Student: The target is a gamma carbonic anhydrase family protein from Bacillota: MDKIILPYRGKSPTIDPTAFIAPSAAVIGDVTIGAGSSVWFGAVVRGDFQPITIGSNTNIQENATIHVMRDVPVEIGDSVLIGHNAVVHCSKIGGNTLIGMGSIVMGYSEIGENVVIGAGTFLPQHKKIPSNSLVFGSPAQIVRALRDDEIEALQAAAANYAELAAEYQKMIEELK

The starting minibinder is: QDFMELLELKIMLDVVEEAVENGEEEIINLFSKQTLRSLLSFVEELIKENDSEQLRAAYSTAEEVLKKKEQ

This is the structural model for those sequences.
């Protein structure tokens, strides 16, 4: 099974050569993916109506979906962790942020830097989550600020995923 | 992978422990059933390694919230 990389209306994804796109992952349209980032098995990044920009060392884990609104682009920063089965429809995710597995982040919402959106969270449309927030619930509630050691742990987790992605990329290339 | 899930579990445990200490246990209701089950399993393993009154209180509190959600 091979990765799916498709243009949409003449716009093709721009993917840094060091980024890992897993077999069965799909990247469509006006999508930019920075160095060391990864899109894991079964994940879909679809930038058809508007562009999606993904920074460096960001991971989009198994079966996650990133899709745009018709009228607003999606900007995802550096060192972002987007967990298994997450649905990302928001406008912005700042760097060093974790979107917990199974979370749903609805359109026109903006998430700052150094944020944890806990597993299974539902973030409604038009919400703004300030930087350094810990968020849980359905609907989402800000529980407290992140601690400095939690912010550092996010950076370490993103770095570990970038290292793992590089390992997978090499392994898959060697199977050819 | 385990390191992202472990990070979330550690953060959630800290939230529960703080809530118990401060008498703000209602905040634990923000966690889903699945999240609470994962947390309980995590705390159970920590108790096996290094039992403490604080871990047992967190376990009991999270378990009570889960039971109410399953009703």
């Amino acid at each position: 099974m091979d990765k799916i990389i498709l243009p949409y209306r003449g716009k093709s994804p721009t993917i840094d050569p060091t980024a890992f796109i897993a077999p069965s992952a799909a990247v469509i349209g006006d999508v930019t993916i920075g160095a060391g980032s990864s899109v894991w098995f079964g994940a879909v990044v679809r930038g058809d109506f508007q562009p999606i920009t993904i920074g460096s060392n960001t991971n989009i884990q198994e079966n996650a979906t990133i899709h745009v609104m018709r009228d607003v682009p999606v900007e995802i920063g550096d060192s972002v962790l987007i967990g298994h089965n997450a649905v990302v429809h928001c406008s912005k995710i700042g760097g060093n942020t974790l979107i917990g597995m199974g979370s749903i982040v609805m359109g026109y919402s903006e998430i700052g830097e150094n944020v944890v959106i806990g597993a299974g969270t539902f973030l409604p449309q038009h919400k703004k989550i300030p930087s350094n927030s810990l968020v849980f619930g359905s609907p989402a509630q800000i529980v407290r600020a992140l601690r400095d050691d939690e912010i550092e742990a996010l950076q370490a987790a993103a770095a570990n995923y970038a290292e793992l992605a590089a390992e997978y990329q090499k392994m898959i290339e060697e199977l050819k | 992978q385990d390191f992202m899930e472990l990070l979330e579990l550690k953060i959630m445990l800290d939230v529960v422990e703080e809530a118990v200490e401060n008498g703000e246990e209602e905040i634990i209701n923000l966690f889903s059933k699945q999240t609470l089950r994962s947390l309980l399993s995590f705390v159970e393993e920590l108790i096996k390694e290094n039992d403490s009154e604080q871990l047992r209180a967190a376990y009991s509190t999270a378990e009570e919230v889960l039971k109410k959600k399953e009703q």

Tutor: All structures and outcomes here are computed predictions, not measurements.

Student: What happens when the binder changes glutamine 1 to methionine, aspartate 14 to phenylalanine and phenylalanine 31 to tryptophan? Gln1 is free, Asp14 forms a salt bridge with target Arg147 near like-charged Glu150, and Phe31 meets target Phe136.

Tutor: This mutant is predicted to bind far worse. Met1 stays free, Trp31 keeps Phe136, and Phe14 rests against Arg147. Losing the charge pair may contribute.

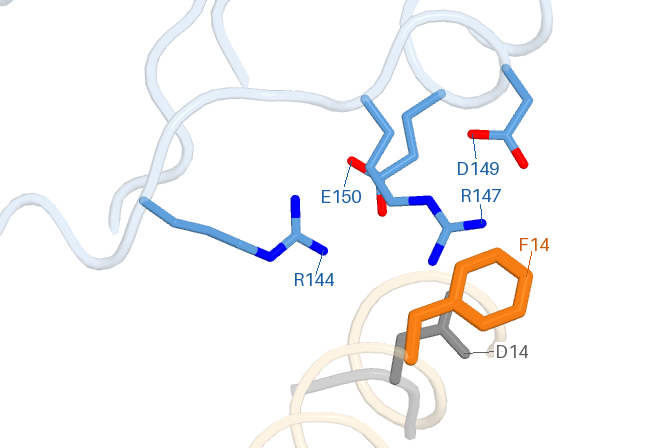
Aspartate 14 to phenylalanine near Arg147 and Glu150, with the old side chain gray, the new orange and target residues blue. Throughout, dashed lines are the polar contacts of just the one model drawn; the text follows the consensus of the predictions, so the two can differ.

Student: And isoleucine 11 to leucine, glutamate 18 to isoleucine and phenylalanine 31 to tyrosine? On the target, Ile11 touches Leu134 and Glu150, Glu18 pairs with Arg144 and Arg147, and Phe31 meets Phe136.

Tutor: The modelled interface deteriorates sharply, with no reliable placement of the binder. Isoleucine cannot form salt bridges, which is one possible cause.

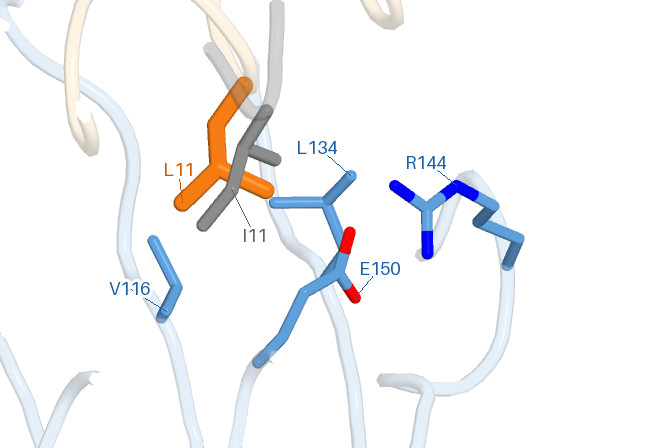
Isoleucine 11 to leucine, near target Leu134 and Glu150.

Student: What about phenylalanine 3 to threonine, glutamate 5 to tryptophan and valine 15 to tryptophan? Phe3 lies against target Ala157, Asn160 and Tyr161, Glu5 against Met101, and Val15 against Val143.

Tutor: They are predicted to be strongly deleterious, and the binding geometry becomes uncertain. Threonine may cover too little surface, or the tryptophans may crowd the interface.

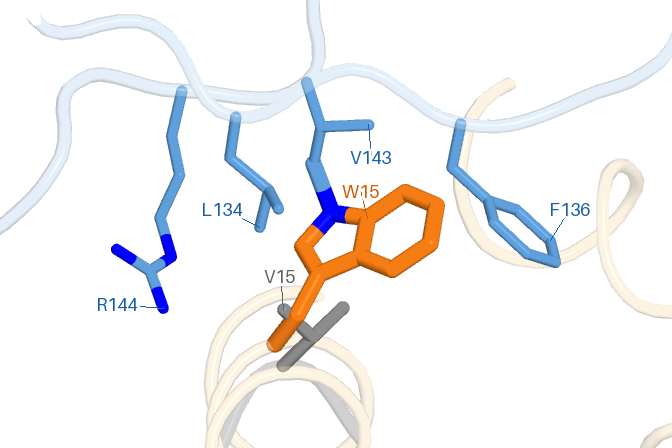
Valine 15 to tryptophan, near target Phe136 and Val143.

Student: Suppose we change glutamine 1 to arginine, glutamate 5 to asparagine and methionine 12 to leucine? Gln1 is free, while Glu5 touches target Met101 and Met12 target Phe136.

Tutor: That is expected to reduce affinity. Arg1 stays free and Leu12 keeps Phe136, but Asn5 only grazes target His84 and Met101, perhaps being too short.

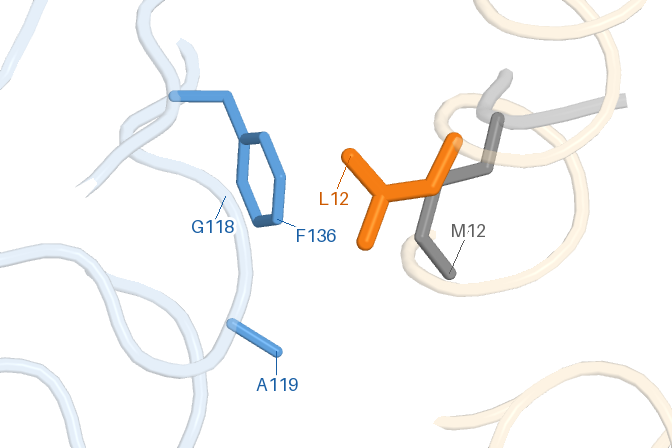
Methionine 12 to leucine, beside target Phe136.

Student: How about phenylalanine 3 to histidine, leucine 7 to phenylalanine and isoleucine 11 to valine? These contact the target around Tyr161, at Ala153 and Leu154, and at Leu134 and Glu150, respectively.

Tutor: Predicted binding is much worse, with no dependable arrangement. Reshaping these hydrophobic side chains together may spoil their fit.

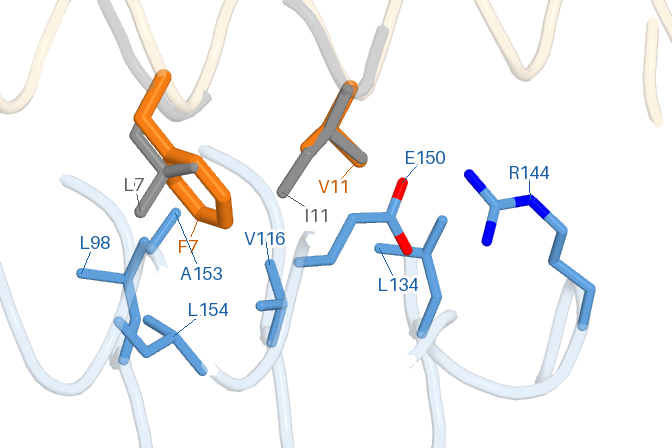
Leucine 7 to phenylalanine and isoleucine 11 to valine, near target Leu134, Ala153 and Leu154.

Student: And glutamine 1 to tryptophan, methionine 4 to leucine and leucine 7 to methionine? Gln1 is free, Met4 covers target Leu81, Gly83, Leu98 and Gly100, and Leu7 meets target Ala153 and Leu154.

Tutor: These are predicted to impair binding greatly. Trp1 is free and Met7 keeps its partners, but Leu4 misses the glycines and binder Phe31 leaves Phe136. Thinner packing may be responsible.

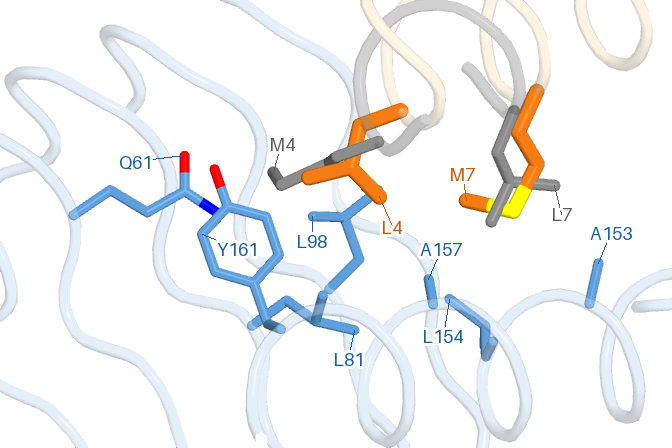
Methionine 4 to leucine and leucine 7 to methionine, near target Leu81, Leu98 and Leu154.

Student: What of methionine 4 to aspartate, leucine 7 to valine and glutamate 24 to glutamine? Met4 and Leu7 have those same contacts, and Glu24 has none.

Tutor: The modelled interface improves, making this the best design so far, and all three carry forward. Asp4 hydrogen-bonds to target Gln61 while retaining Leu81 and Leu98, Val7 keeps its partners, and Gln24 is free. Binder Glu5 gains a hydrogen bond to target His84, and Phe3 reaches target Leu164. Smaller side chains may let the helix settle into these contacts.

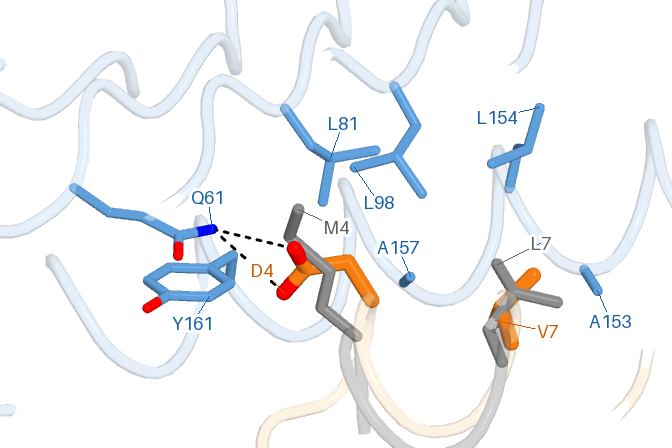
Methionine 4 to aspartate and leucine 7 to valine, near target Gln61, Leu81 and Ala153.

Student: From there, how do glutamate 5 to proline, methionine 12 to asparagine and aspartate 14 to phenylalanine fare? The originals engage target His84 and Met101, Phe136, and Arg147, respectively.

Tutor: Expected affinity falls steeply, and the binder's position is unresolved. Proline may distort the helix, and asparagine offers little to an aromatic ring.

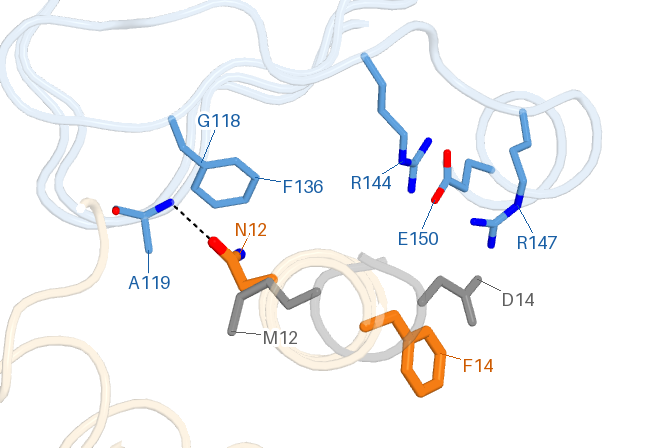
Methionine 12 to asparagine and aspartate 14 to phenylalanine, near target Phe136 and Arg147.

Student: And glutamate 5 to alanine, glutamate 8 to aspartate and glutamate 18 to aspartate? On the target, Glu5 bonds to His84, Glu8 touches Gly118 and Phe136 and bonds to Ala119's backbone, and Glu18 pairs with Arg144 and Arg147.

Tutor: The mutant is predicted to bind far worse. Asp8 keeps the backbone bond, but Ala5 loses His84 and Asp18 reaches neither arginine. Length appears to matter alongside charge.

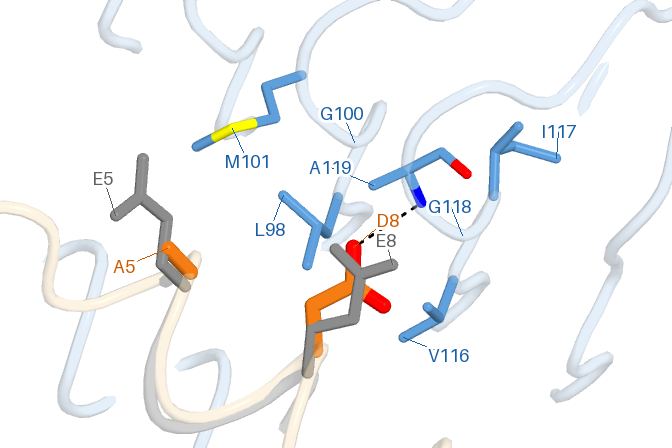
Glutamate 8 to aspartate and glutamate 5 to alanine, near target Met101, Gly118 and Ala119.

Student: What about valine 7 to isoleucine, isoleucine 11 to threonine and glutamate 18 to serine? Val7 meets target Ala153 and Leu154, Ile11 target Leu134 and Glu150, and Glu18 the arginines.

Tutor: The modelled interface deteriorates badly. Ile7 adds target Leu98 and Thr11 keeps its neighbors, but Ser18 loses the salt bridges. That loss, or polar threonine against leucine, could explain it.

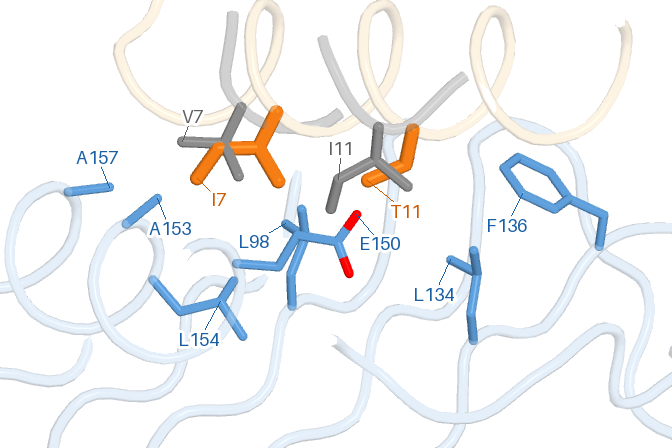
Isoleucine 11 to threonine and valine 7 to isoleucine, near target Leu98, Leu134 and Leu154.

Student: And aspartate 2 to glutamate, aspartate 14 to asparagine and valine 20 to isoleucine? Asp2 hydrogen-bonds to target His84 and Tyr161, Asp14 pairs with target Arg147 beside Glu150, and Val20 is free.

Tutor: These are predicted to be beneficial, and all three enter the best design so far. Glu2's backbone bonds to target Asn160, Gln1 now bonds to target Glu163, and Ile20 is free. Asn14 gives up the salt bridge but hydrogen-bonds to Glu150, plausibly replacing repulsion with attraction.

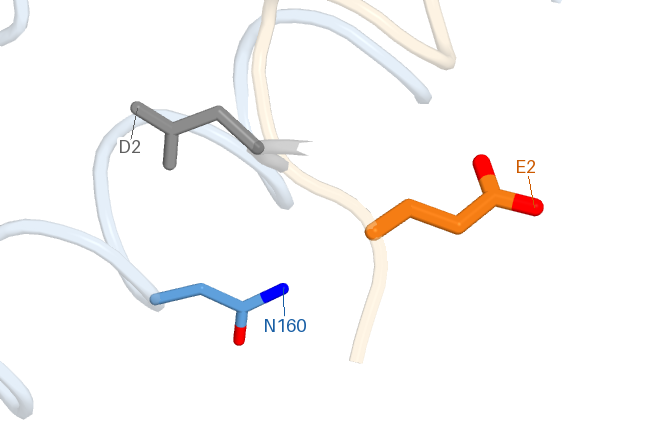
Aspartate 2 to glutamate near target Asn160, with the old binder overlaid on the new pose.

Student: Then aspartate 4 to alanine, asparagine 14 to glutamine and isoleucine 27 to aspartate? Asp4 bonds to target Gln61, Asn14 to target Glu150, and Ile27 brushes target Val143.

Tutor: A large reduction in affinity is expected. Ala4 retains only Leu81, Gln14 merely skims its neighbors, and Asp27 makes no lasting contact. The lost hydrogen bonds probably matter.

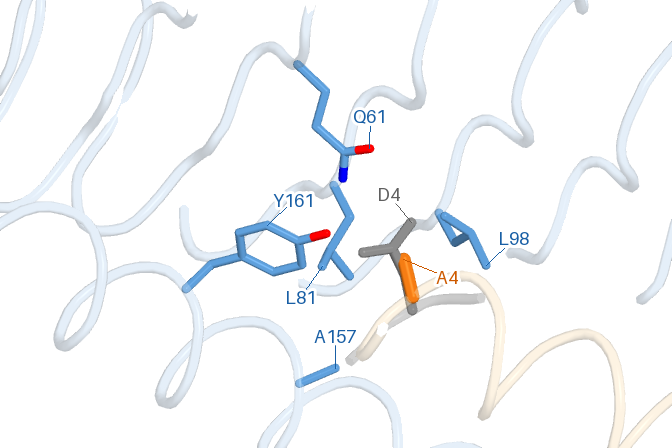
Aspartate 4 to alanine, near target Gln61, Leu81 and Leu98.

Student: How about glutamine 1 to asparagine, glutamate 2 to serine and glutamate 18 to serine? They engage target Glu163, Asn160 and the arginines, respectively.

Tutor: This is predicted to impair binding. Asn1 only brushes target His84, and neither serine holds a contact, suggesting looser anchoring at both ends of the helix.

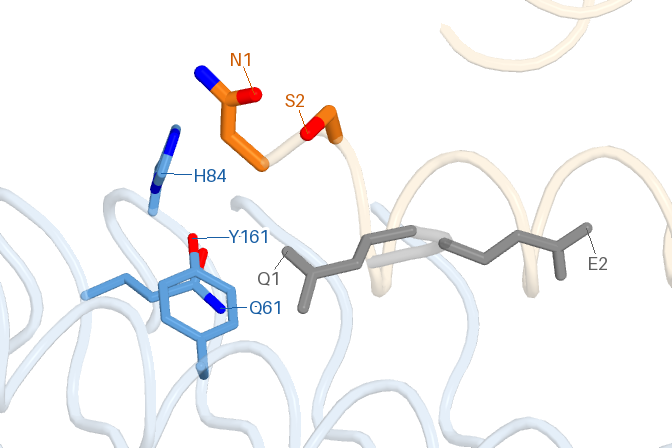
Glutamine 1 to asparagine and glutamate 2 to serine near target His84 and Tyr161, with the old binder overlaid on the new pose.

Student: And serine 32 to glutamine, glutamate 49 to lysine and threonine 61 to valine? None of these binder residues consistently touches the target.

Tutor: They are predicted to be roughly neutral and are not kept. Gln32 bonds to target Gly120's backbone without evident gain, and the others remain free.

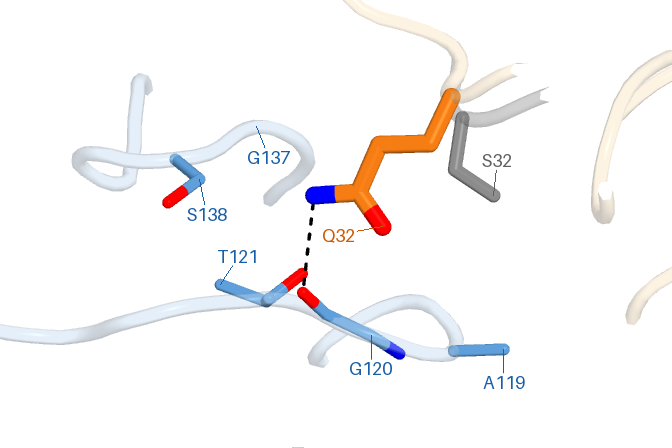
Serine 32 to glutamine, near target Ala119 and Gly120.

Student: What of glutamine 1 to threonine, glutamate 8 to phenylalanine and isoleucine 11 to asparagine? Gln1 bonds to target Glu163, Glu8 to target Ala119's backbone, and Ile11 meets target Leu134 and Glu150.

Tutor: Predicted binding is far worse, with no trustworthy docking. Phenylalanine's ring cannot replace the backbone bond, and asparagine probably suits Leu134 poorly.

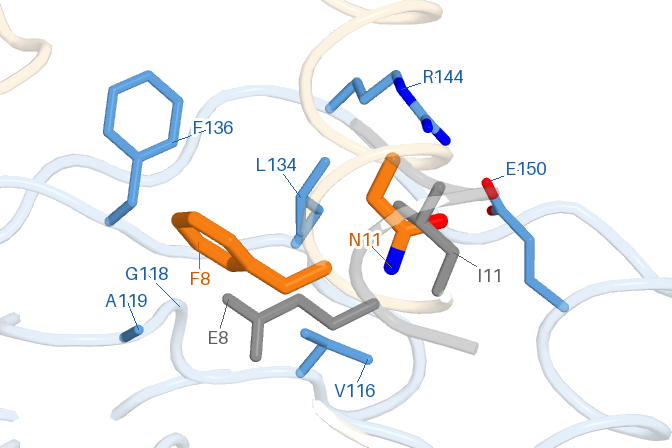
Glutamate 8 to phenylalanine and isoleucine 11 to asparagine, near target Ala119 and Leu134.

Student: And phenylalanine 3 to tryptophan, methionine 12 to valine and asparagine 14 to tyrosine? Phe3 touches target Asn160, Tyr161 and Leu164, Met12 target Phe136, and Asn14 target Glu150.

Tutor: The modelled interface deteriorates. Trp3 adds Ala157, Val12 keeps Phe136, and Tyr14 bonds to Arg147 instead. Binder Gln1 and Glu2 lose their hydrogen bonds, perhaps displaced by the larger ring.

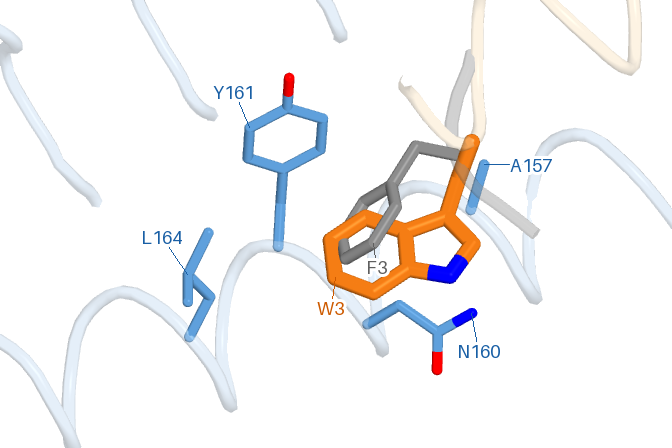
Phenylalanine 3 to tryptophan, among target Ala157, Asn160, Tyr161 and Leu164.

Student: What if phenylalanine 3 to tryptophan accompanies serine 32 to aspartate and serine 41 to proline? Phe3 sits as before, and both serines are free.

Tutor: This is expected to reduce affinity. Asp32 grazes target Ala119 and Gly120, and Pro41 is free but may strain its helix. Trp3 again adds Ala157 while Gln1 and Glu2 lose their bonds, supporting the displacement idea.

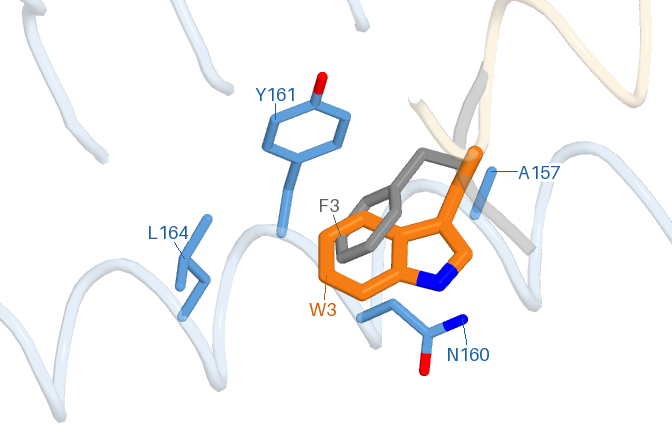
Phenylalanine 3 to tryptophan, near target Asn160 and Tyr161.

Student: And phenylalanine 3 to aspartate, glutamate 18 to leucine and leucine 30 to phenylalanine? Phe3 lies against target Tyr161 and its neighbors, Glu18 pairs with the arginines, and Leu30 meets target Gln141.

Tutor: The combination is predicted to be strongly deleterious. Phe30 shifts to target Phe136, Asp3 hardly reaches Ala157, and Leu18 is unengaged. Losing both aromatic packing and salt bridges likely outweighs the new contact.

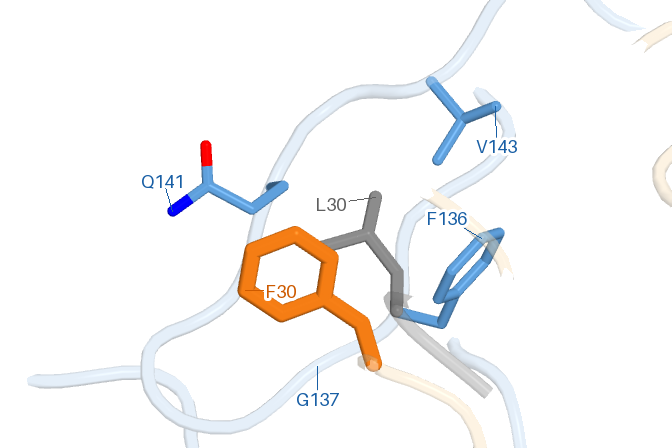
Leucine 30 to phenylalanine, near target Phe136 and Gln141.

Student: Which design is best overall?

Tutor: The one carrying Glu2, Asp4, Val7, Asn14, Ile20 and Gln24, predicted to bind far better than the start: QEFDELVELKIMLNVVEEAIENGQEEIINLFSKQTLRSLLSFVEELIKENDSEQLRAAYSTAEEVLKKKEQ

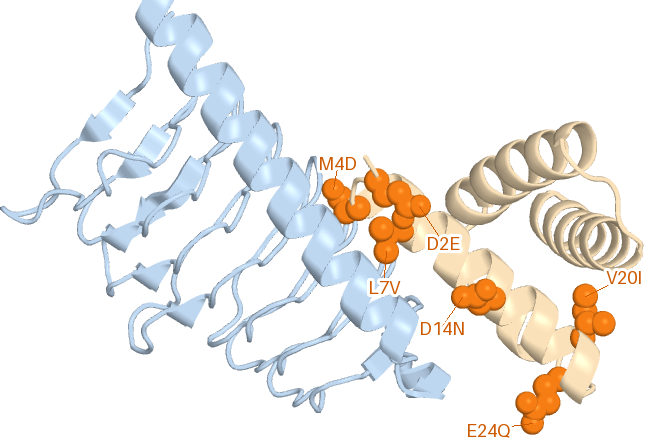
The final complex, with the target pale blue, the binder pale orange and side chains differing from the start as orange spheres.

Student: What does this target want from a binder?

Tutor: Substitutions always came together, so individual preferences are inferences. The binder's first helix and the loop before it carry most of the interface. For packing, the predictions favor Phe3 against target Tyr161 and Leu164, compact Val7 against Ala153, Ile11 against Leu134, and Met12 and Phe31 against Phe136.

They also favor polar side chains of matching length: binder Gln1 for target Glu163, Asp4 for Gln61, Glu5 for His84, Glu8 for Ala119's backbone, neutral Asn14 for Glu150, and Glu18 for Arg144 and Arg147. They argue against shortening those glutamates, removing the charge at 18, putting polar residues at 3 or 11, and adding bulk at 3, 7 or 14.